Mutating an antibody Fv against an Anaerococcus methyltransferase

The target is methylated-DNA--[protein]-cysteine S-methyltransferase from Anaerococcus, possibly a single domain of it: MKYAFYKSRIGILKFSYDKKIESISLVKKSNALSERTPATDKVFGQIEEYLRGERKEFTIYDLLEIMGTDFQKEVIKELRNIPYGEKSTYKKVAKNINRKKATRAVANAIGRNPFFIIYPCHRVIRSDGKIGGFAYGVEVKRFLLKLES

The starting Fv, with each chain numbered sequentially: VH: EVQLQESGPSLVKPSQTLSLTCSVTGDSITFDFWSWIRKFPGNKLEYMGYILDDGYARYHPSLKSRISITRDTSKNQHYLQLSSVTTEDTATYYCANNNLEYWGEGTLVTVSA VL: DIVLTQSPATLSVTPGDSVSLSCRASQSISYFLHWYQQKSHESPRLLIKYARRSVSGIPSRFSGSGSGTDFTLSINSVETEDFGMYFCQQNKNLPWTFGGGTKLEIK

Folding the sequences together gives this model.
Amino acid sequence: MKYAFYKSRIGILKFSYDKKIESISLVKKSNALSERTPATDKVFGQIEEYLRGERKEFTIYDLLEIMGTDFQKEVIKELRNIPYGEKSTYKKVAKNINRKKATRAVANAIGRNPFFIIYPCHRVIRSDGKIGGFAYGVEVKRFLLKLES
Amino acid sequence: EVQLQESGPSLVKPSQTLSLTCSVTGDSITFDFWSWIRKFPGNKLEYMGYILDDGYARYHPSLKSRISITRDTSKNQHYLQLSSVTTEDTATYYCANNNLEYWGEGTLVTVSA
Amino acid sequence: DIVLTQSPATLSVTPGDSVSLSCRASQSISYFLHWYQQKSHESPRLLIKYARRSVSGIPSRFSGSGSGTDFTLSINSVETEDFGMYFCQQNKNLPWTFGGGTKLEIK
């Protein structure tokens, strides 16, 4: 497992990769050797364009590998169907993958999303309209929703 | 609740620099974008560029050599500078937020000898 | 640059008529098309965002449709306060651009 670190508008992004990028997370500091590649540079470049309001859609999904169970992959892939500037709910995501009775398990899988921003878990809110949780804090979720508003 | 107001000279001579101020009042919006747009005679609108809360600015390619957008967070103000103006820069200038939901009242700038 | 072509340039109607305004993009802009109204001596007002999403405080007689390159703003039963200019705007690709406008005027 190798890592690459980038500064961004919202903090330090940590890329974890082997052949493909397996996760992108927000961290407080670099705590490992940073080994940037053309692939990590390309994916970060698109995230930077998104965070600056320039990019609305990504074209780098072939550089990513979603690790996990078939259920987790199904949930994460459904996030991609939520358009830029729109919101969905945990209940609706569960319904859309034919798992109406598994809303709690869907929410947990969303919380473990390995590719925040690119697979837009921030667009999923509670059915009562409250923002809900976010792996990197509610303030980052608010920023991403405001950016797309 | 956010209100924007443009200010600056209404008449600028050719070859001079057009300088405008956008003053923002109302509730603070952290991480917002501030845009400049102009409307030419004949109702043609042009998006000129924007500035982010961290000072990063992006410009229309046709203006890139002449335009500067800057900010002063302590005054809650954003500034437009357009150098080497010609009569073709005569327009009503607006500032707006990132999704163009809130607009200033606009200020007419005439470029004339 | 993405060119947005609005038609018709002018539309003369009687209050109570229903109308449709067209905006066509020179290349696909997905859903990243927004509609504005501008009355004489006023600033633009956002009516519809993301092709079809309603905006708080805008009357329900305004609706939008379309995706890709072909977009429509519909006004169901035009009221006297609706006369003025209408612009479409895209923010899919920089530079972000506006259409040339449609003037809605009283017959």

All structures and outcomes here are computed, and none has been confirmed by experiment.

The first mutant, heavy Glu101Gly/light Leu94Asn, ranks about level with the starting design, which remains the current lead. Heavy position 101 has no stable contact with the target in either form. Light Leu94 rests against target Glu54, whereas the asparagine only grazes it, so the leucine's contact seems to contribute little.

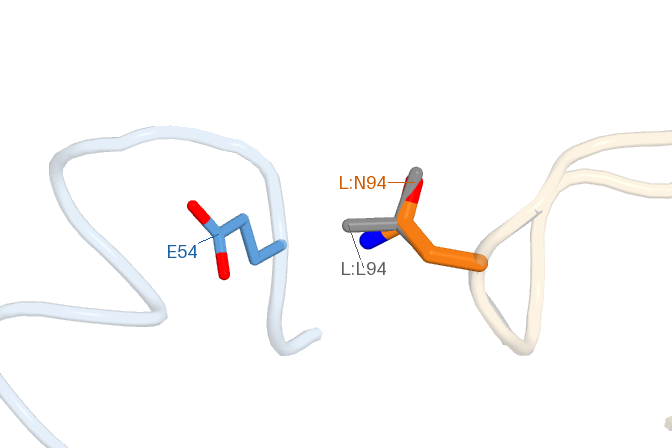
Light Leu94Asn beside target Glu54, with the old side chain in gray, the new one in orange and the target in blue. Here and below, any dashes link polar atoms that lie close in one sampled model; the text follows the consensus of the predictions, so the two can differ.

Light Asn91Arg leaves predicted affinity essentially unchanged. The backbone of light Asn91 hydrogen-bonds to target Lys56, while the arginine hardly meets that residue. Either the bond is worth little, or something not apparent in the contacts makes up for it.

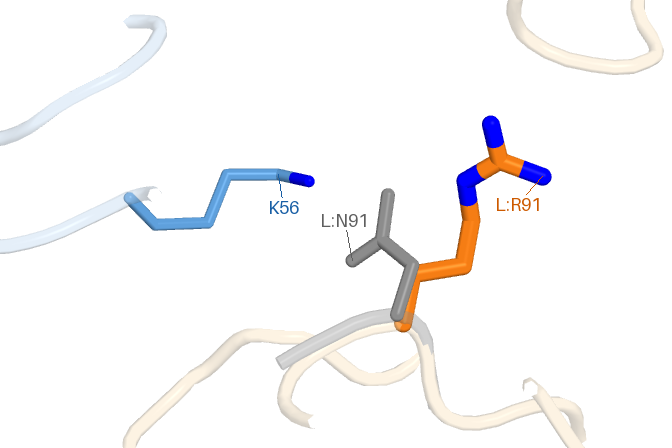
Light Asn91Arg with target Lys56.

With light Arg52His/Trp96Glu, predicted affinity falls sharply. The histidine brushes target Glu86, where the arginine had no lasting contact, and the glutamate gives up the tryptophan's faint contacts with target Gly53 and Lys56. Such small changes do not explain the drop. Light position 96 usually lies where the two variable domains meet, so a charge there may unsettle the binding site, but neither mutation is tested alone.

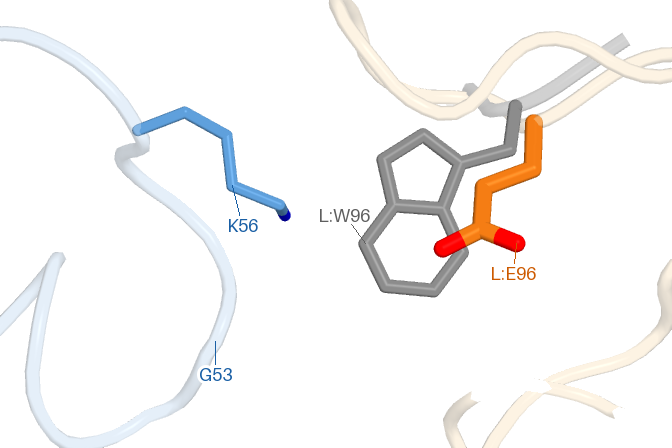
Light Trp96Glu with target Gly53 and Lys56.

Heavy Asp32Ser/Leu52Ala ranks far worse than the current lead. Beforehand, heavy Leu52 lies against target Arg9 and Arg52, and heavy Asp32 just reaches target Lys146. The mutant cannot be placed reliably on the target, so its contacts are unknown. Alanine may be too short to cover the arginines' aliphatic stems, though the serine could share the blame.

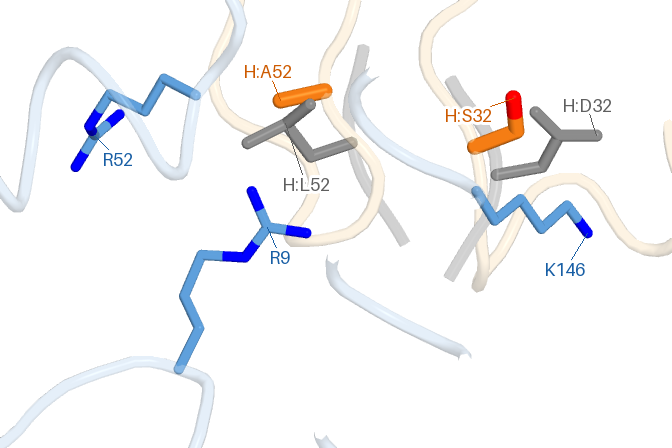
Heavy Asp32Ser/Leu52Ala with target Arg9, Arg52 and Lys146.

For heavy Ile29Trp/Phe33Tyr, predicted affinity holds steady, and the pair is not kept. The tryptophan extends the isoleucine's contact with target Lys146 to Arg142 and Phe143. The tyrosine retains the packing against target Arg52, Gly53 and Leu147 and adds hydrogen bonds to the target backbone at Leu51, Arg52 and Gly53. Nearby, target Glu54 gains packing from heavy Tyr50 but loses its hydrogen bond to heavy Tyr56. Extra contacts need not mean tighter predicted binding, perhaps because the new hydrogen bonds merely replace bonds to water.

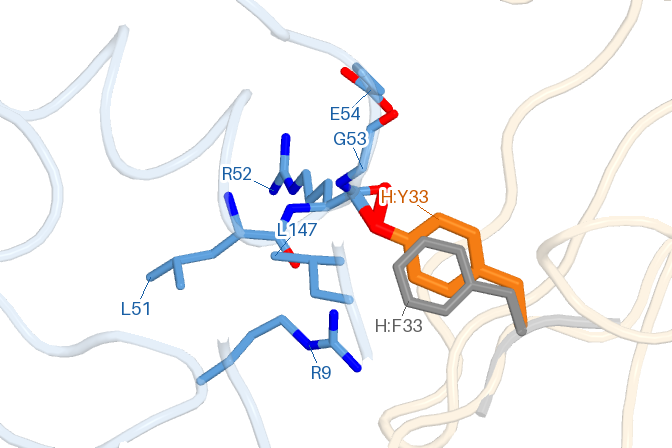
Heavy Phe33Tyr with target Arg9, Leu51, Arg52, Gly53, Glu54 and Leu147.

Heavy Leu52Tyr ranks about the same as the current lead. The ring stays against target Arg52 but lacks the leucine's contact with target Arg9, and heavy Tyr56 again loses its bond to target Glu54. A larger side chain appears tolerable here while target Arg52 remains covered.

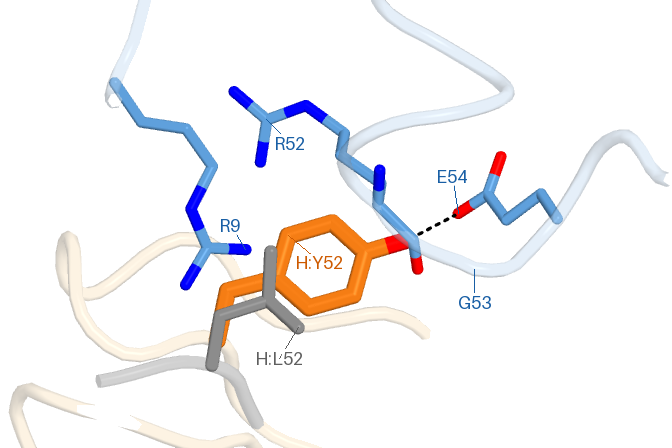
Heavy Leu52Tyr with target Arg9, Arg52, Gly53 and Glu54.

Heavy Phe31Tyr/Phe33Ile is predicted to boost binding and becomes the current lead. Heavy Tyr31 sits against target Phe143 as the phenylalanine did. Heavy Ile33 only skims target Arg9 and the Arg52, Gly53 and Leu147 patch that the ring had covered. Target Glu54 once more gains packing from heavy Tyr50 and loses the heavy Tyr56 bond, an exchange that brought no benefit earlier. The smaller residue may let its neighbours settle better, but the contacts offer no clear explanation, and neither mutation can be credited alone.

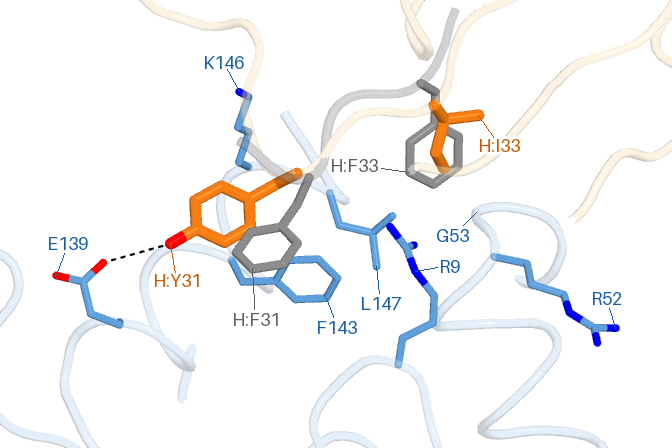
Heavy Phe31Tyr/Phe33Ile with target residues including Arg52, Gly53, Phe143 and Leu147.

Predicted affinity for heavy Asp53Ser/light Tyr31Trp is much lower. The serine loses the aspartate's salt bridge to target Arg9. The tryptophan still leans on target Pro83 but lacks the tyrosine's hydrogen bond to the backbone of target Tyr84. Elsewhere, heavy Arg58 comes near the similarly charged target Arg52, and light Lys92 gains a salt bridge to target Glu57. The lost polar interactions are the likeliest cause, in unknown proportions.

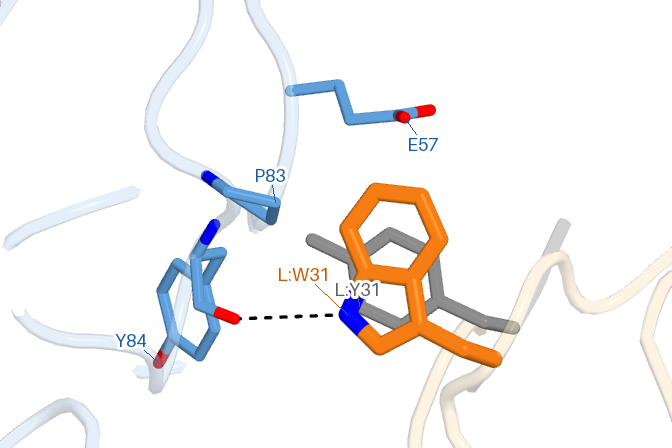
Light Tyr31Trp with target Glu57, Pro83 and Tyr84.

Heavy Ile29Lys/Tyr50Gln is predicted to diminish binding greatly. Heavy position 29 makes no persistent contact in the current lead or the mutant. Heavy Tyr50 both packs against and hydrogen-bonds to target Glu54, whereas glutamine scarcely reaches target Arg52 and Glu54. Heavy Arg58 gains packing against that glutamate, and light Asn91 loses its bond to target Lys56. The missing tyrosine is the natural suspect, although an effect of the new lysine cannot be excluded.

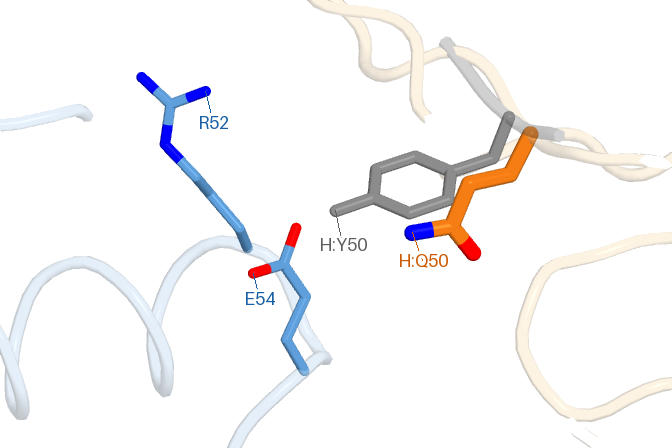
Heavy Tyr50Gln with target Arg52 and Glu54.

The mutant heavy Asp53Glu/Asn98Asp ranks worse. The glutamate preserves the salt bridge to target Arg9. The aspartate loses the asparagine's marginal contacts with target Lys146 and Leu147, and heavy Asn99 stops packing against target Ser149. An acid may be unwelcome near target Glu148, or the longer glutamate may form its bridge less comfortably.

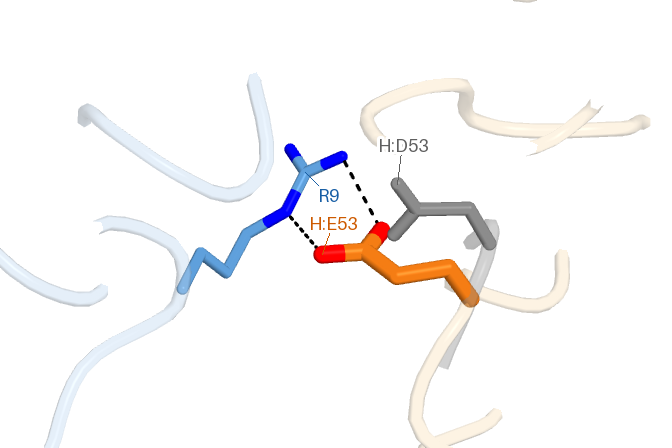
Heavy Asp53Glu with target Arg9.

With light Leu94Phe, predicted affinity rises, and the mutation joins the current lead. The phenylalanine lies against target Glu54 as the leucine did, but now heavy Arg58 and light Trp96 pack there too, and heavy Ile33 closes onto target Arg52. Since the earlier mutant with asparagine here lost nothing, the benefit probably comes from the larger ring tightening the surrounding site in a way that neither smaller residue can.

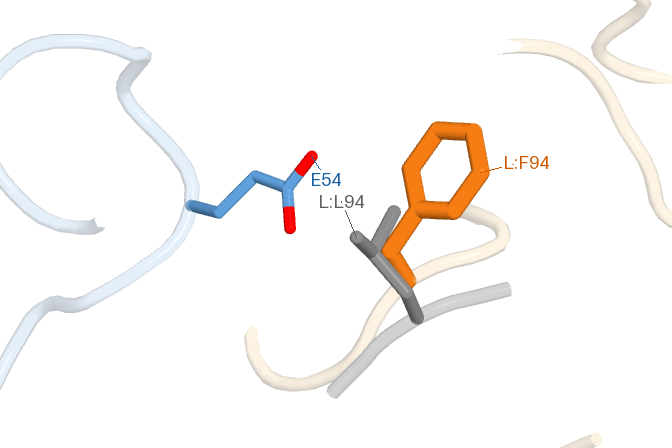
Light Leu94Phe with target Glu54.

Heavy Leu52Ile gives a lower predicted affinity. Leucine contacts both target Arg9 and Arg52, while isoleucine, which branches closer to the backbone, keeps only Arg9. Tyrosine kept the other arginine at no cost, which suggests that target Arg52 is the partner that matters for this position.

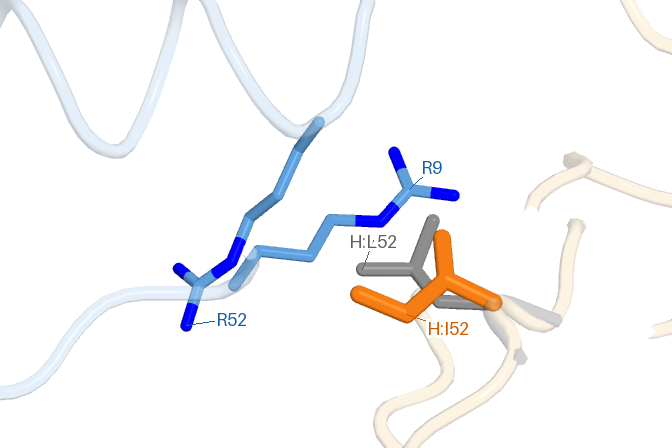
Heavy Leu52Ile with target Arg9 and Arg52.

Heavy Asp54Thr/Asn98His ranks better and takes over as the current lead. The threonine packs against target Arg9, which the aspartate only grazed. The histidine keeps the hydrogen bond that heavy Asn98 by now makes to the backbone of target Leu147. Heavy Arg58 loses its packing against target Glu54 and approaches the positive charge of target Arg52. The threonine's closer fit is a plausible source of the gain, but the histidine may contribute as well.

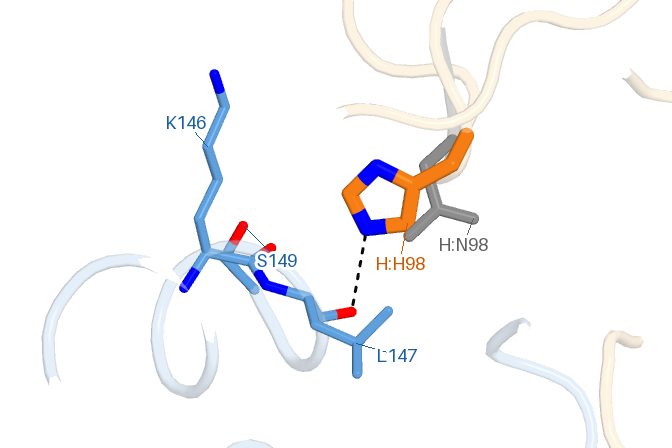
Heavy Asn98His with target Lys146, Leu147 and Ser149.

Heavy Tyr31Arg/light Tyr50Phe makes no appreciable difference to predicted affinity and is not carried forward. The arginine trades packing against target Phe143 for a hydrogen bond from its own backbone to target Lys146. The phenylalanine, lacking a hydroxyl, loses the bond to the backbone of target Glu148, but stays on target Tyr84 and Gly85 and adds Ser149. Heavy Asp32 now rests on target Lys146, and heavy His98 exchanges its bond to target Leu147 for contact with target Gly53. Gains and losses may simply cancel.

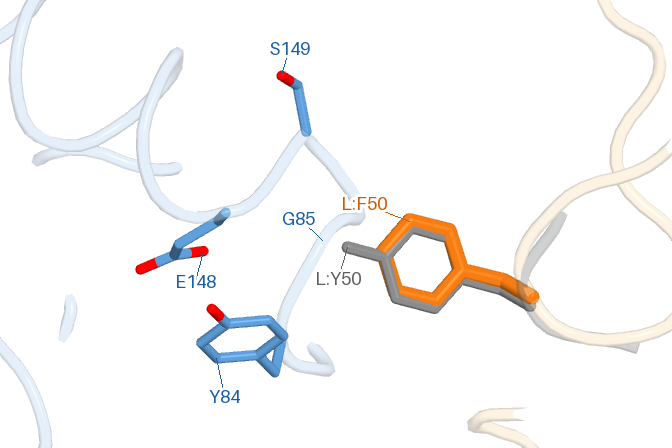
Light Tyr50Phe with target Tyr84, Gly85, Glu148 and Ser149.

With heavy Asp32Ser/Leu52Ile, predicted affinity falls steeply. The Fv shifts on the target and neither new residue holds a contact, so the leucine's packing against target Arg52 disappears along with the aspartate's slight contacts with target Arg9 and Lys146. Isoleucine alone cost less in an earlier lead, and both mutants carrying heavy Asp32Ser fare very poorly. The aspartate may therefore support its loop, although it is never mutated alone.

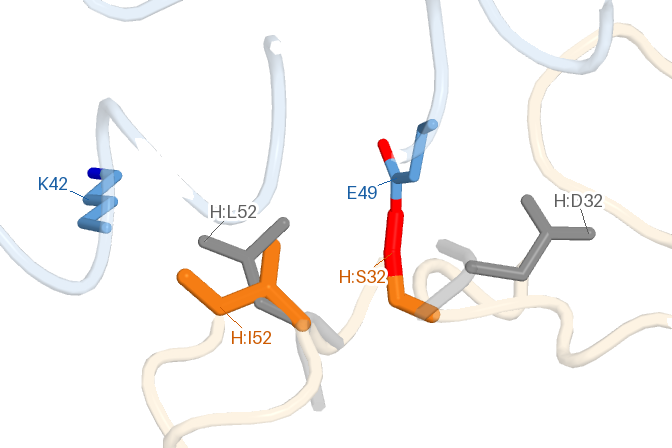
Heavy Asp32Ser/Leu52Ile, with the old binder laid onto the new pose and target Lys42 and Glu49 drawn.

The best design overall combines heavy Phe31Tyr/Phe33Ile/Asp54Thr/Asn98His with light Leu94Phe. It ranks far better than the start, and its interface is predicted with confidence.

Its sequence: VH: EVQLQESGPSLVKPSQTLSLTCSVTGDSITYDIWSWIRKFPGNKLEYMGYILDTGYARYHPSLKSRISITRDTSKNQHYLQLSSVTTEDTATYYCANHNLEYWGEGTLVTVSA VL: DIVLTQSPATLSVTPGDSVSLSCRASQSISYFLHWYQQKSHESPRLLIKYARRSVSGIPSRFSGSGSGTDFTLSINSVETEDFGMYFCQQNKNFPWTFGGGTKLEIK

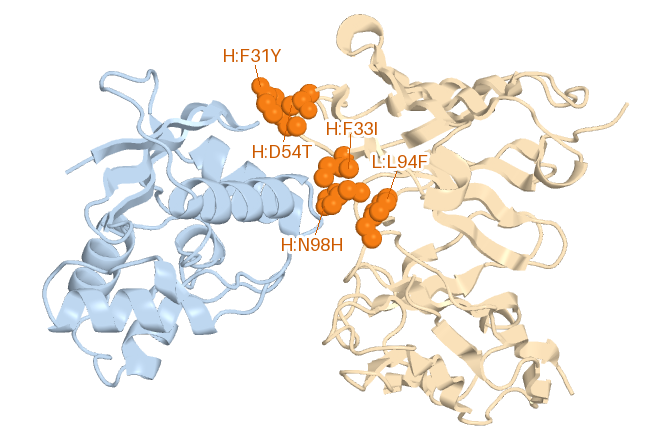
The final complex, with the target in pale blue, the binder in pale orange and the side chains that differ from the start as orange spheres.

Against this target, the predictions favor an aromatic enclosure for its Glu54, built from heavy Tyr50, light Phe94 and light Trp96, with a hydrogen bond from the tyrosine and a salt bridge from heavy Arg58. They favor leucine or tyrosine at heavy 52 to cover target Arg52, alongside heavy Ile33 and Tyr56. Target Arg9 is best met by a short acid at heavy 53, with threonine beside it at heavy 54.

Across the rest of the site, the favored design uses rings and hydrogen bonds to the target backbone. Heavy Tyr31 covers target Phe143, while heavy His98 and Asn99 bond to target Leu147 and Ser149. Light Tyr31, Phe32 and Tyr50 gather around target Tyr84, and light Arg53 pairs with target Glu86.

The predictions disfavor isoleucine at heavy 52. On the weaker evidence of paired mutations, they also argue against alanine there, serine at heavy 32 or 53, glutamine at heavy 50, tryptophan at light 31, and acids at heavy 98 or light 96. Enlarging heavy 29 and 33 simply to add contacts brings no predicted gain.